# Tuning a nanobody against bacterial phosphonoacetate hydrolase

The target, a bacterial phosphonoacetate hydrolase or one domain of it: MSGSNERPDMTDAIVRDSNGTQLNEGDSVTLIKDLKVKGTSETIKRGTLVKNIRLNGNPGEIECNTKQVKGLVLKTEFLKKA

The starting nanobody: QVQLVESGGGSVQAGGSLRLSCAASGNTSKLFLMGWFRQGPGKEREGVASILIKSGKTYYTDSVKGRFTISQDNAKNTIYLQMNSLKPEDTAMYFCAGLIKSVADDEDGSDFDYWGRGTQVTVSS

Predicted structure:
């Protein structure tokens, strides 16, 4: 039974920064505005470089580590590919 | 699912101390951060203190720094709030809250994933 291997629609899985630029696993991004870490007093300032992002299957967000917090989720609308 | 239960509230005179406890039960291994909020009469709910469960790093609102100490006992899935040098303005319902995901955005978020029912703290002058 060949031909039954349907690929998922990869356009739904494409992660894009605030300008529409594709983001991939391991990319670096910068913040386009100050962001507050929920539950803490930490602010990650606009322009902060965040390296080695991880994609988690949600096209509107990425996961990363910062000096302030490990395992942080950021919305891609706040990011620009570095 | 996580349940949070506060205890230790009560009435004290200004300058006094209280210790609040919040016991977590259920699927607690998912918790990223726990903390305390408070809501005084006619006021918006505000964050007081929080702790990152894995690292133990703590955060405080400015009005309680040096007076309140948040701590945890991971063996009991419990956090504490030691409140010293209490003032009448500390009077509020105190709520325990939990987050399962660390999120940063451009809003002041107090919408946590789990909430306790609250414990009343009343400080008389």
């Amino acid at each position: 039974m060949s031909g039954s291997n349907e690929r998922p629609d990869m356009t739904d899985a494409i992660v894009r920064d605030s300008n529409g630029t594709q983001l991939n696993e391991g990319d670096s991004v910068t913040l386009i505005k100050d962001l507050k870490v929920k539950g803490t007093s930490e602010t990650i300032k606009r322009g902060t470089l965040v390296k080695n992002i991880r994609l988690n299957g949600n096209p509107g967000e990425i996961e990363c580590n910062t000096k302030q917090v490990k395992g942080l989720v950021l919305k891609t609308e706040f990011l620009k590919k570095a | 699912q996580v349940q949070l239960v506060e205890s230790g509230g009560g009435s004290v005179q200004a300058g006094g101390s209280l210790r609040l406890s919040c016991a977590a039960s259920g699927n607690t291994s998912k918790l990223f951060l726990m903390g305390w909020f408070r809501q005084g009469p006619g006021k918006e709910r505000e964050g007081v203190a929080s702790i990152l469960i894995k690292s133990g790093k703590t955060y405080y609102t400015d009005s309680v720094k040096g007076r309140f100490t948040i701590s945890q006992d991971n063996a009991k899935n419990t956090i504490y709030l030691q409140m010293n040098s209490l003032k009448p303005e500390d009077t509020a319902m105190y709520f325990c809250a939990g987050l399962i995901k660390s999120v940063a955005d451009d809003e002041d978020g107090s919408d946590f994933d789990y909430w306790g029912r609250g414990t009343q703290v009343t400080v008389s002058s």

Numbering is sequential along each chain and follows no antibody scheme. The site combines a lysine-rich target loop, Lys33 to Glu42, with strands carrying Glu61 and Val69 to Lys75, plus nearby Phe78. The nanobody's CDR3 makes backbone hydrogen bonds to target Lys36, Lys38 and Val73, while CDR2 meets the target's Gly39 to Glu42 stretch.

Every structure and change in binding here is computed, and none is measured. Each candidate is built on and compared with the best design so far, called the template.

## CDR2 and the charged side chains of CDR3

Y59K with S102A is expected to give a much weaker binder. In CDR2, Tyr59 lies against target Thr40, Ser41 and Glu42 and hydrogen-bonds to Glu42, whereas lysine reaches only Gly39. The salt bridge from binder Lys57 to target Glu42 also goes. Ala102 in CDR3 keeps the serine's contacts, so suspicion falls on the lost ring.

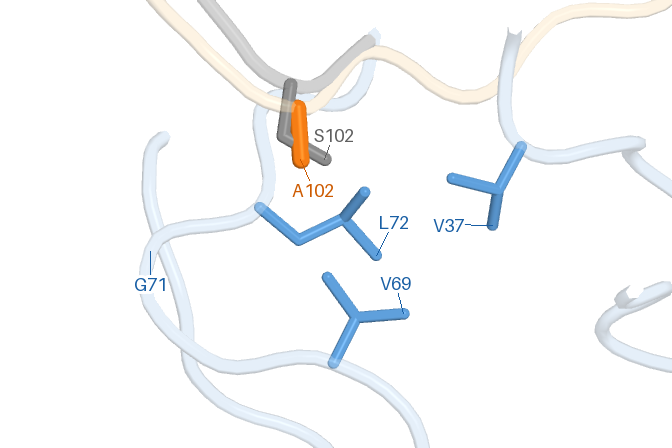
S102A beside target Val69 and Leu72, with the old side chain gray, the new one orange and target residues blue. These views use one predicted model apiece and draw its polar contacts as dashes; a bond that most other predictions lack is treated as absent in the text.

Combining K57N and D108W is expected to hurt badly. Lys57 gives up its salt bridge to target Glu42 for an asparagine that only grazes Gln68. In CDR3, Asp108 pairs with target Lys36, while tryptophan merely rests against it. Each substitution removes a complementary charge, a plausible source of the loss.

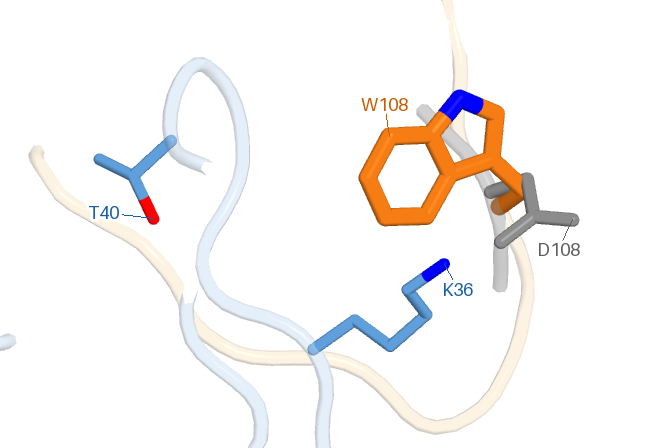
D108W with target Lys36 and Thr40.

The candidate carrying L99M and D106W is predicted to bind far more weakly. In the template's CDR3, Leu99 leans on target Lys38, and Asp106 touches target Phe78 and forms a salt bridge with Lys33. The new complex cannot be modelled reliably, so contacts cannot explain the result.

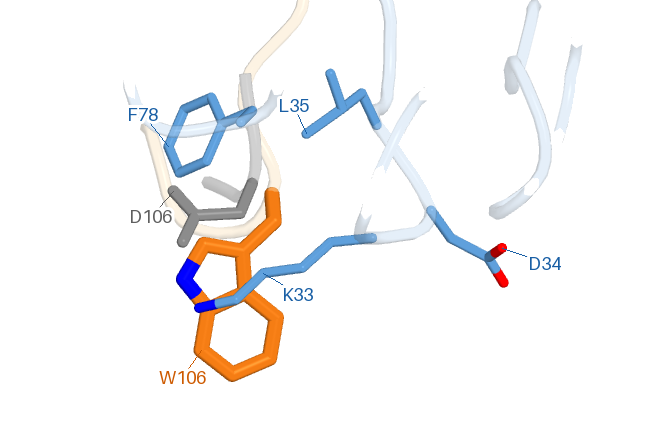
D106W near target Lys33, Leu35 and Phe78.

Y59Q plus G109N is expected to weaken binding greatly. Asn109 in CDR3 hydrogen-bonds to target Lys38, which the glycine hardly reached. Gln59, however, keeps only target Thr40 among the tyrosine's partners, and binder Lys101 switches from target Glu61 to Glu63. A flexible amide probably covers this loop less well than a flat ring.

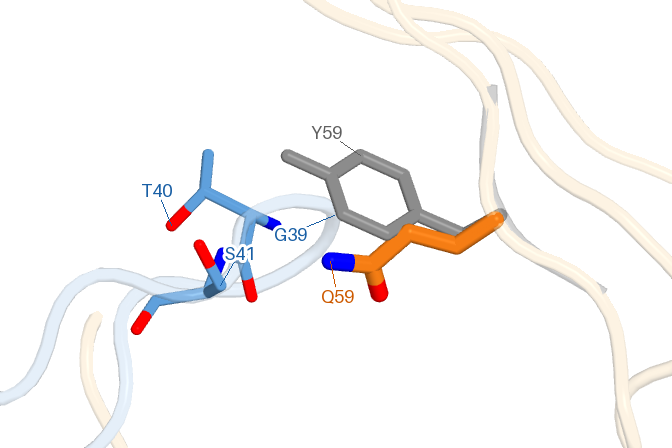
Y59Q by target Gly39, Thr40 and Ser41, with the old binder superimposed on the new pose.

With K101H and D105W, the nanobody is expected to be a much weaker binder. His101 still touches target Val73 but loses the lysine's salt bridge to Glu61. Trp105 keeps the backbone bond to target Lys36 and the contact with Phe78, and adds packing against Lys75. That extra surface apparently cannot offset the charges removed.

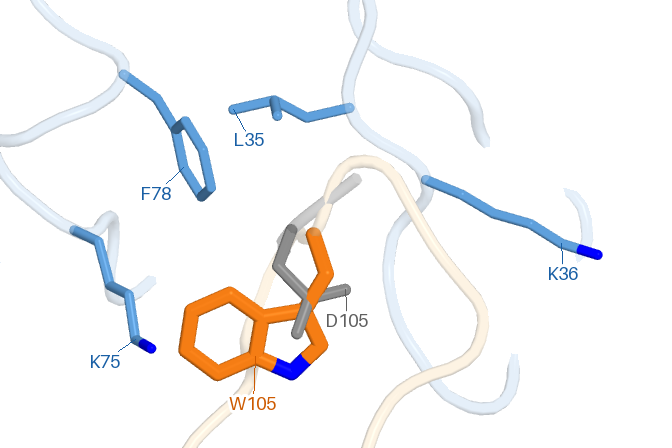
D105W among target Lys36, Lys75 and Phe78.

L33F together with G109P is expected to hurt. In CDR1, position 33 shifts its contact from target Gly39 to Thr40, while Pro109 gains contacts with target Lys36 and the Gly39 backbone. The cost may lie elsewhere: binder Tyr59 loses its hydrogen bond to target Glu42, and binder Asp108 its salt bridge to target Lys36.

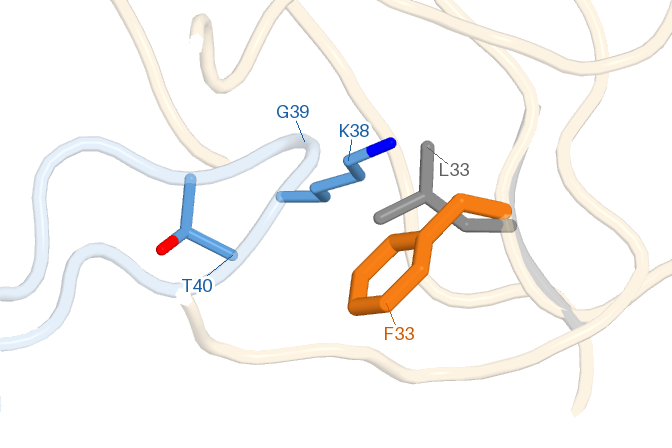
L33F next to target Lys38, Gly39 and Thr40.

## Around target Lys38 and Phe78

A large drop in binding is predicted for L99F with K101H. Phe99 lies against target Lys38 as leucine did, but binder Asp111 and Phe112 lose hold of that lysine, and binder Asp105 pairs with it instead. His101 again lacks the bridge to target Glu61, as suits a mostly uncharged side chain. Either disturbance could matter.

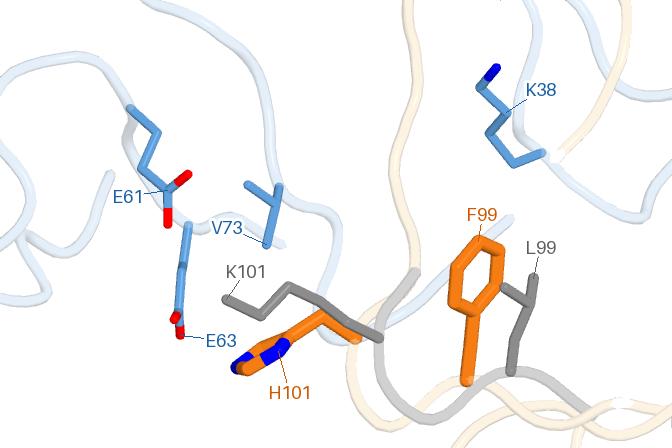
K101H and L99F with target Lys38, Glu61 and Val73.

L99W and D111E are expected to make a far weaker binder. Both enlarge residues that meet target Lys38, Leu99 through packing and Asp111 through its backbone. Crowding is possible, but there is no dependable model of the complex to check it against.

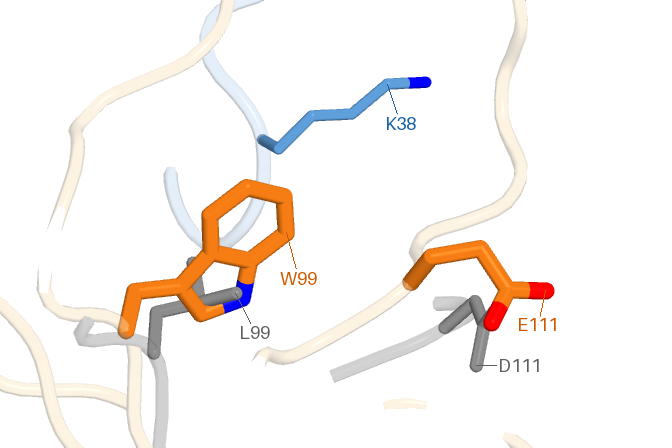
L99W and D111E around target Lys38.

D106P with F112Y is expected to give a stronger binder, and this becomes the template. Pro106 gives up the salt bridge to target Lys33 but stays against Lys33 and Phe78 and adds Leu35. Its nonpolar ring may suit that patch and stiffen CDR3. Tyr112 only brushes target Gly39, where phenylalanine covered Lys38 and Gly39. Nearby, binder Asp105 gains a salt bridge to target Lys75, while binder Ala104 loses its backbone bond to target Val73. Neither substitution can be credited alone.

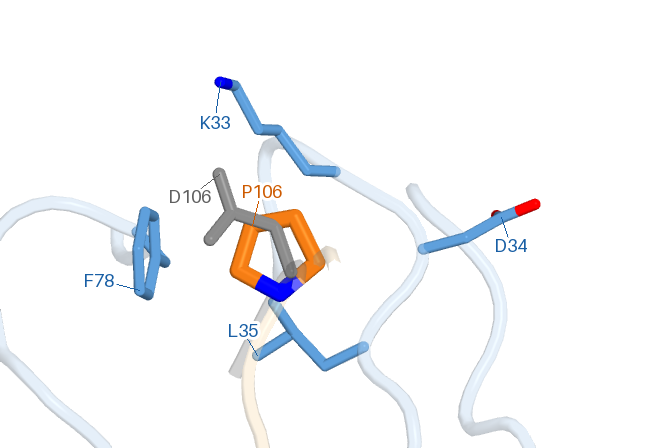
D106P beside target Lys33, Leu35 and Phe78.

On this template, Y59R plus P106Q is expected to hurt severely. It replaces the aromatic ring along target Thr40 to Glu42 and the proline against target Leu35 and Phe78 with flexible polar side chains. No trustworthy placement emerges, so lost packing is only an inference.

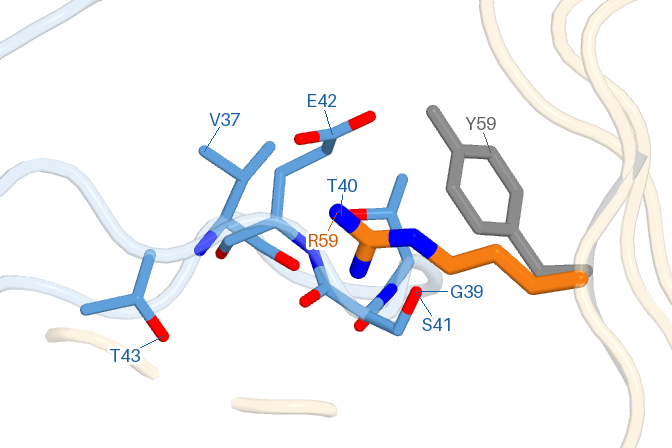
Y59R near target Thr40, Ser41 and Glu42, with the variant superimposed on the earlier design's pose.

## CDR3 between the target's loop and strand

Pairing L33W with D105F is predicted to weaken binding sharply. In the template, Leu33 sits against target Gly39, and Asp105 links the target's Lys36 backbone with Lys75. Phenylalanine cannot make that charge pair, but the binding mode is too uncertain to show where either new ring goes.

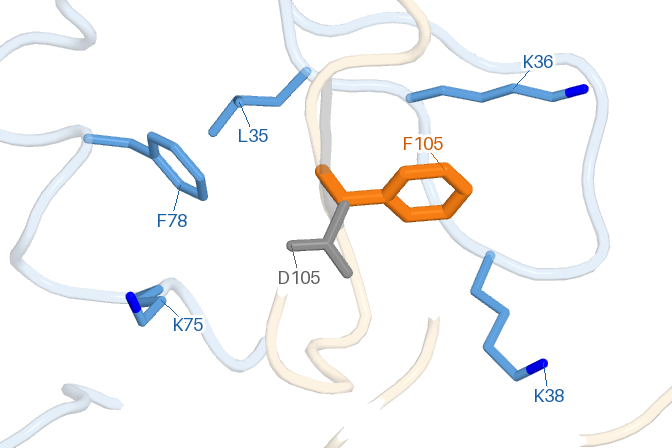
D105F with target Lys36, Lys75 and Phe78.

A much weaker binder is also expected from Y59H and D105I. Histidine is shorter than the tyrosine that reaches target Glu42, and isoleucine offers no charge to target Lys75. Again the complex is unresolved, leaving the cause open.

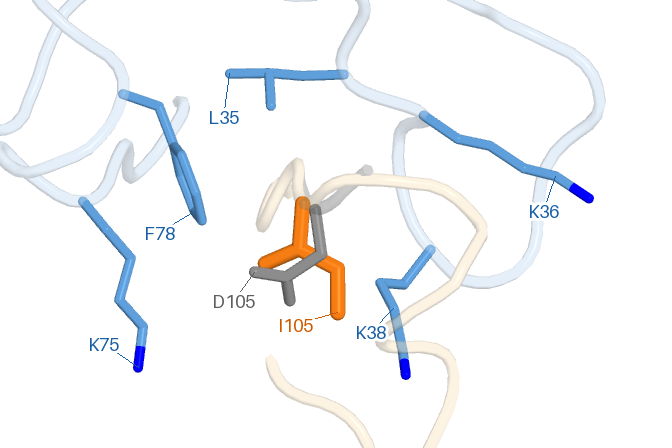
D105I near target Leu35, Lys36 and Lys75.

S102K with D105L is expected to hurt a great deal. Lys102 extends beyond the serine's contact with target Leu72 to Val69, Gly71 and the Lys70 backbone. Leu105 keeps the backbone bond to target Lys36 but only packs against Lys75, with no salt bridge. Adding a positive charge and removing a negative one probably suits this lysine-rich surface poorly, despite the new contacts.

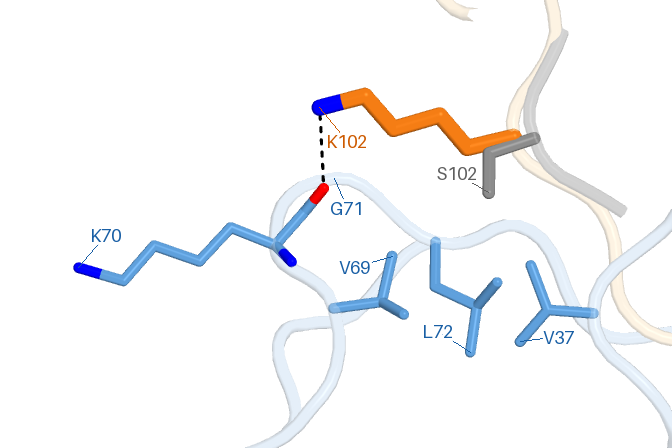
S102K alongside target Val69, Lys70, Gly71 and Leu72.

D105E and E107R are expected to leave binding about the same, and the template stays. Glu105 retains the backbone bond to target Lys36 but not the Lys75 salt bridge. Position 107 goes from skimming target Lys36 to having no stable partner. Binder Ala104 regains its contacts with target Leu72 and Val73, which may compensate.

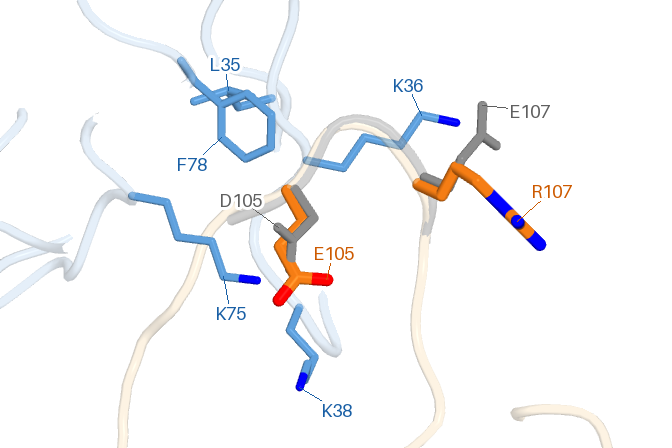
D105E and E107R with target Lys36, Lys38 and Lys75.

The combination of S102L and G109D is expected to help, and both are carried forward in the new template. Leu102 keeps the backbone bond to target Val73 and offers Leu72 a more hydrophobic neighbour than serine. Asp109 turns a marginal contact with target Lys38 into a salt bridge. Binder Ala104 recovers its backbone bond to target Val73, though binder Phe32 leaves target Val69. Both substitutions look chemically well matched, and their shares cannot be separated.

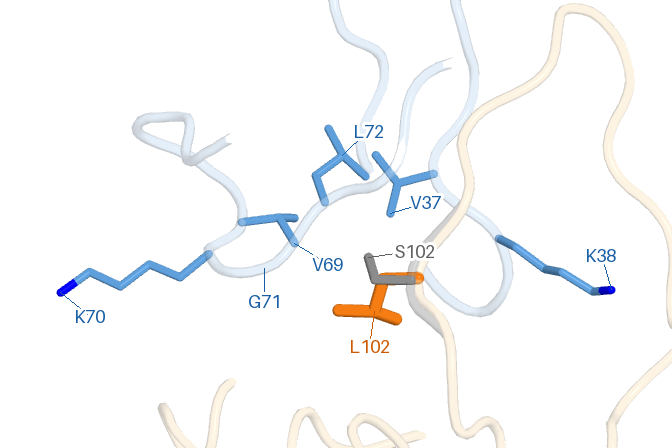
S102L beside target Val37, Val69 and Leu72.

V103I plus A104L is expected to produce a far weaker binder. Ala104 sits against target Leu35 and Val37, and leucine also reaches Ile44, Leu72 and Leu74. Yet Ile103 lacks the valine's backbone bond to target Lys38, binder Asp109 and Asp111 release that lysine too, and binder Asp105 loses its backbone bond to target Lys36. The added bulk seems to pry CDR3 off the loop.

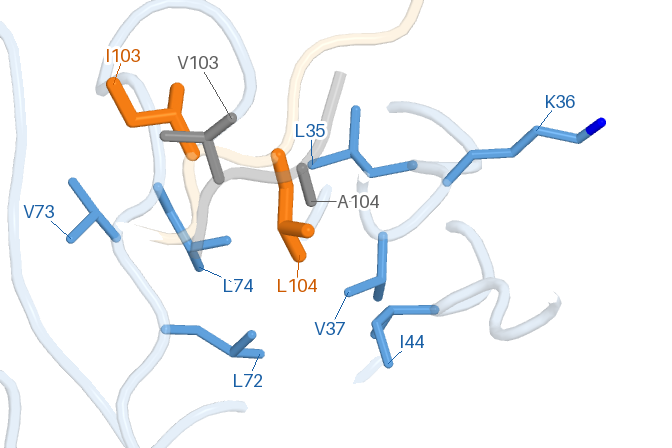
A104L and V103I among target Leu35, Val37, Ile44, Leu72 and Leu74.

Weaker binding is predicted for P106H with D111W. His106 touches target Lys33 and Phe78 but misses Leu35, which proline contacts. Trp111 preserves the backbone hydrogen bond to target Lys38, while binder Val103 stops packing against target Lys38 and Val73. Looser nonpolar packing may account for the decline.

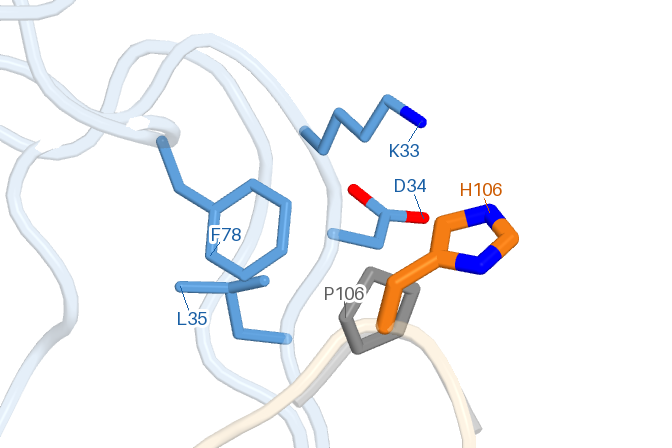
P106H near target Lys33, Leu35 and Phe78.

D105E with D111S is expected to make little difference, so the template is unchanged. Glu105 keeps the backbone bond to target Lys36 and, this time, the salt bridge to Lys75. Ser111 bonds to target Lys38 through its backbone just as aspartate does, suggesting that the charge at 111 is dispensable.

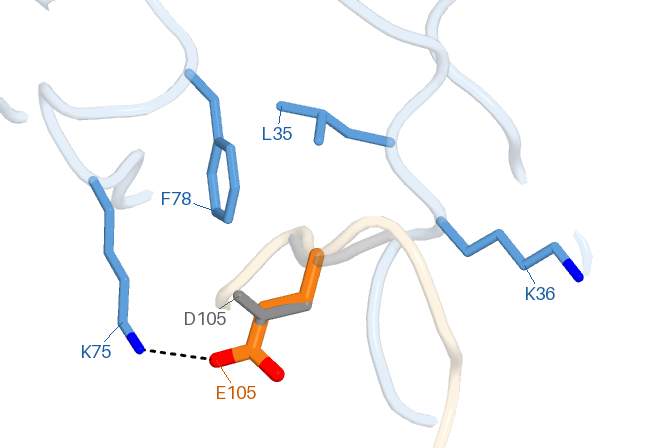
D105E with target Lys36, Lys75 and Phe78.

Y59F and A104V together are expected to hurt heavily. Phe59 retains the tyrosine's packing but has no hydroxyl to bond with target Glu42. Val104 adds contacts with target Lys36 and Leu74, while target Lys38 loses its backbone bond to binder Val103 and its salt bridge to binder Asp109. This resembles the A104L candidate, although the missing hydroxyl may contribute too.

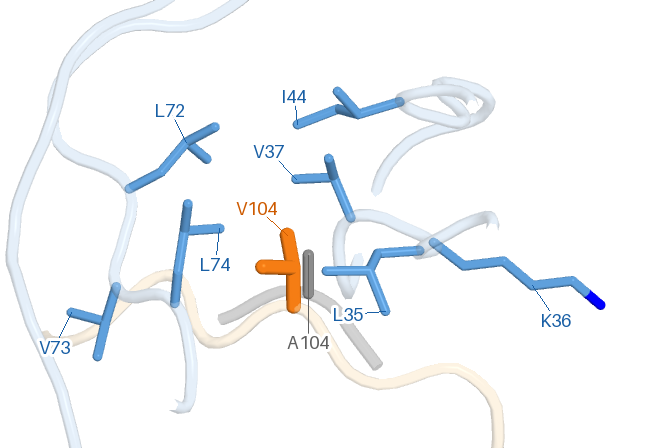
A104V among target Leu35, Lys36, Val37 and Leu74.

## The interface as a whole

The best design carries S102L, D106P, G109D and F112Y. Its interface is modelled with confidence, and it is expected to be a stronger binder than the starting nanobody.

Its sequence: QVQLVESGGGSVQAGGSLRLSCAASGNTSKLFLMGWFRQGPGKEREGVASILIKSGKTYYTDSVKGRFTISQDNAKNTIYLQMNSLKPEDTAMYFCAGLIKLVADPEDDSDYDYWGRGTQVTVSS

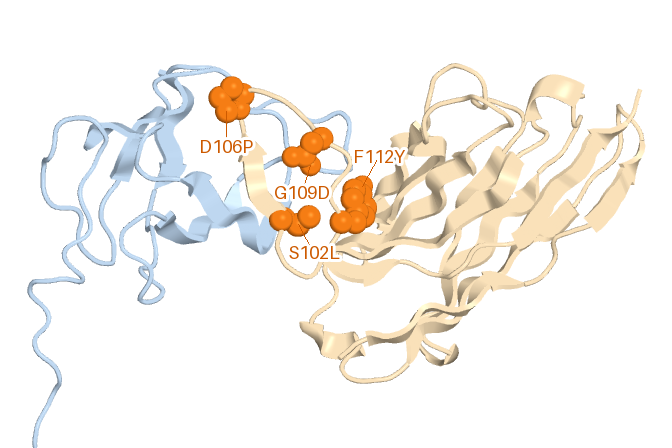
The whole final complex, with the target pale blue, the binder pale orange and side chains that differ from the start as orange spheres.

The predictions favor a CDR3 whose residues 102 to 105 hydrogen-bond to the backbone of target Val73, Lys38 and Lys36. The preferred side chains are nonpolar and modest in size: leucine at 102, valine at 103, alanine at 104, and proline at 106 against target Leu35 and Phe78. Target Lys38 is the hub, met in the final design by binder Leu99, Val103, Asp109, Tyr112 and the backbone at 111.

Around that core, they favor an acid at 105, either aspartate or glutamate, binder Lys101 opposite target Glu61, and binder Lys57 and Tyr59 at target Glu42. Because substitutions come in pairs, these preferences are inferences. The predictions argue against replacing Tyr59, making 105 hydrophobic, or adding bulk at binder positions 33, 99 and 104, particularly where extra packing costs a backbone hydrogen bond or a charge pair.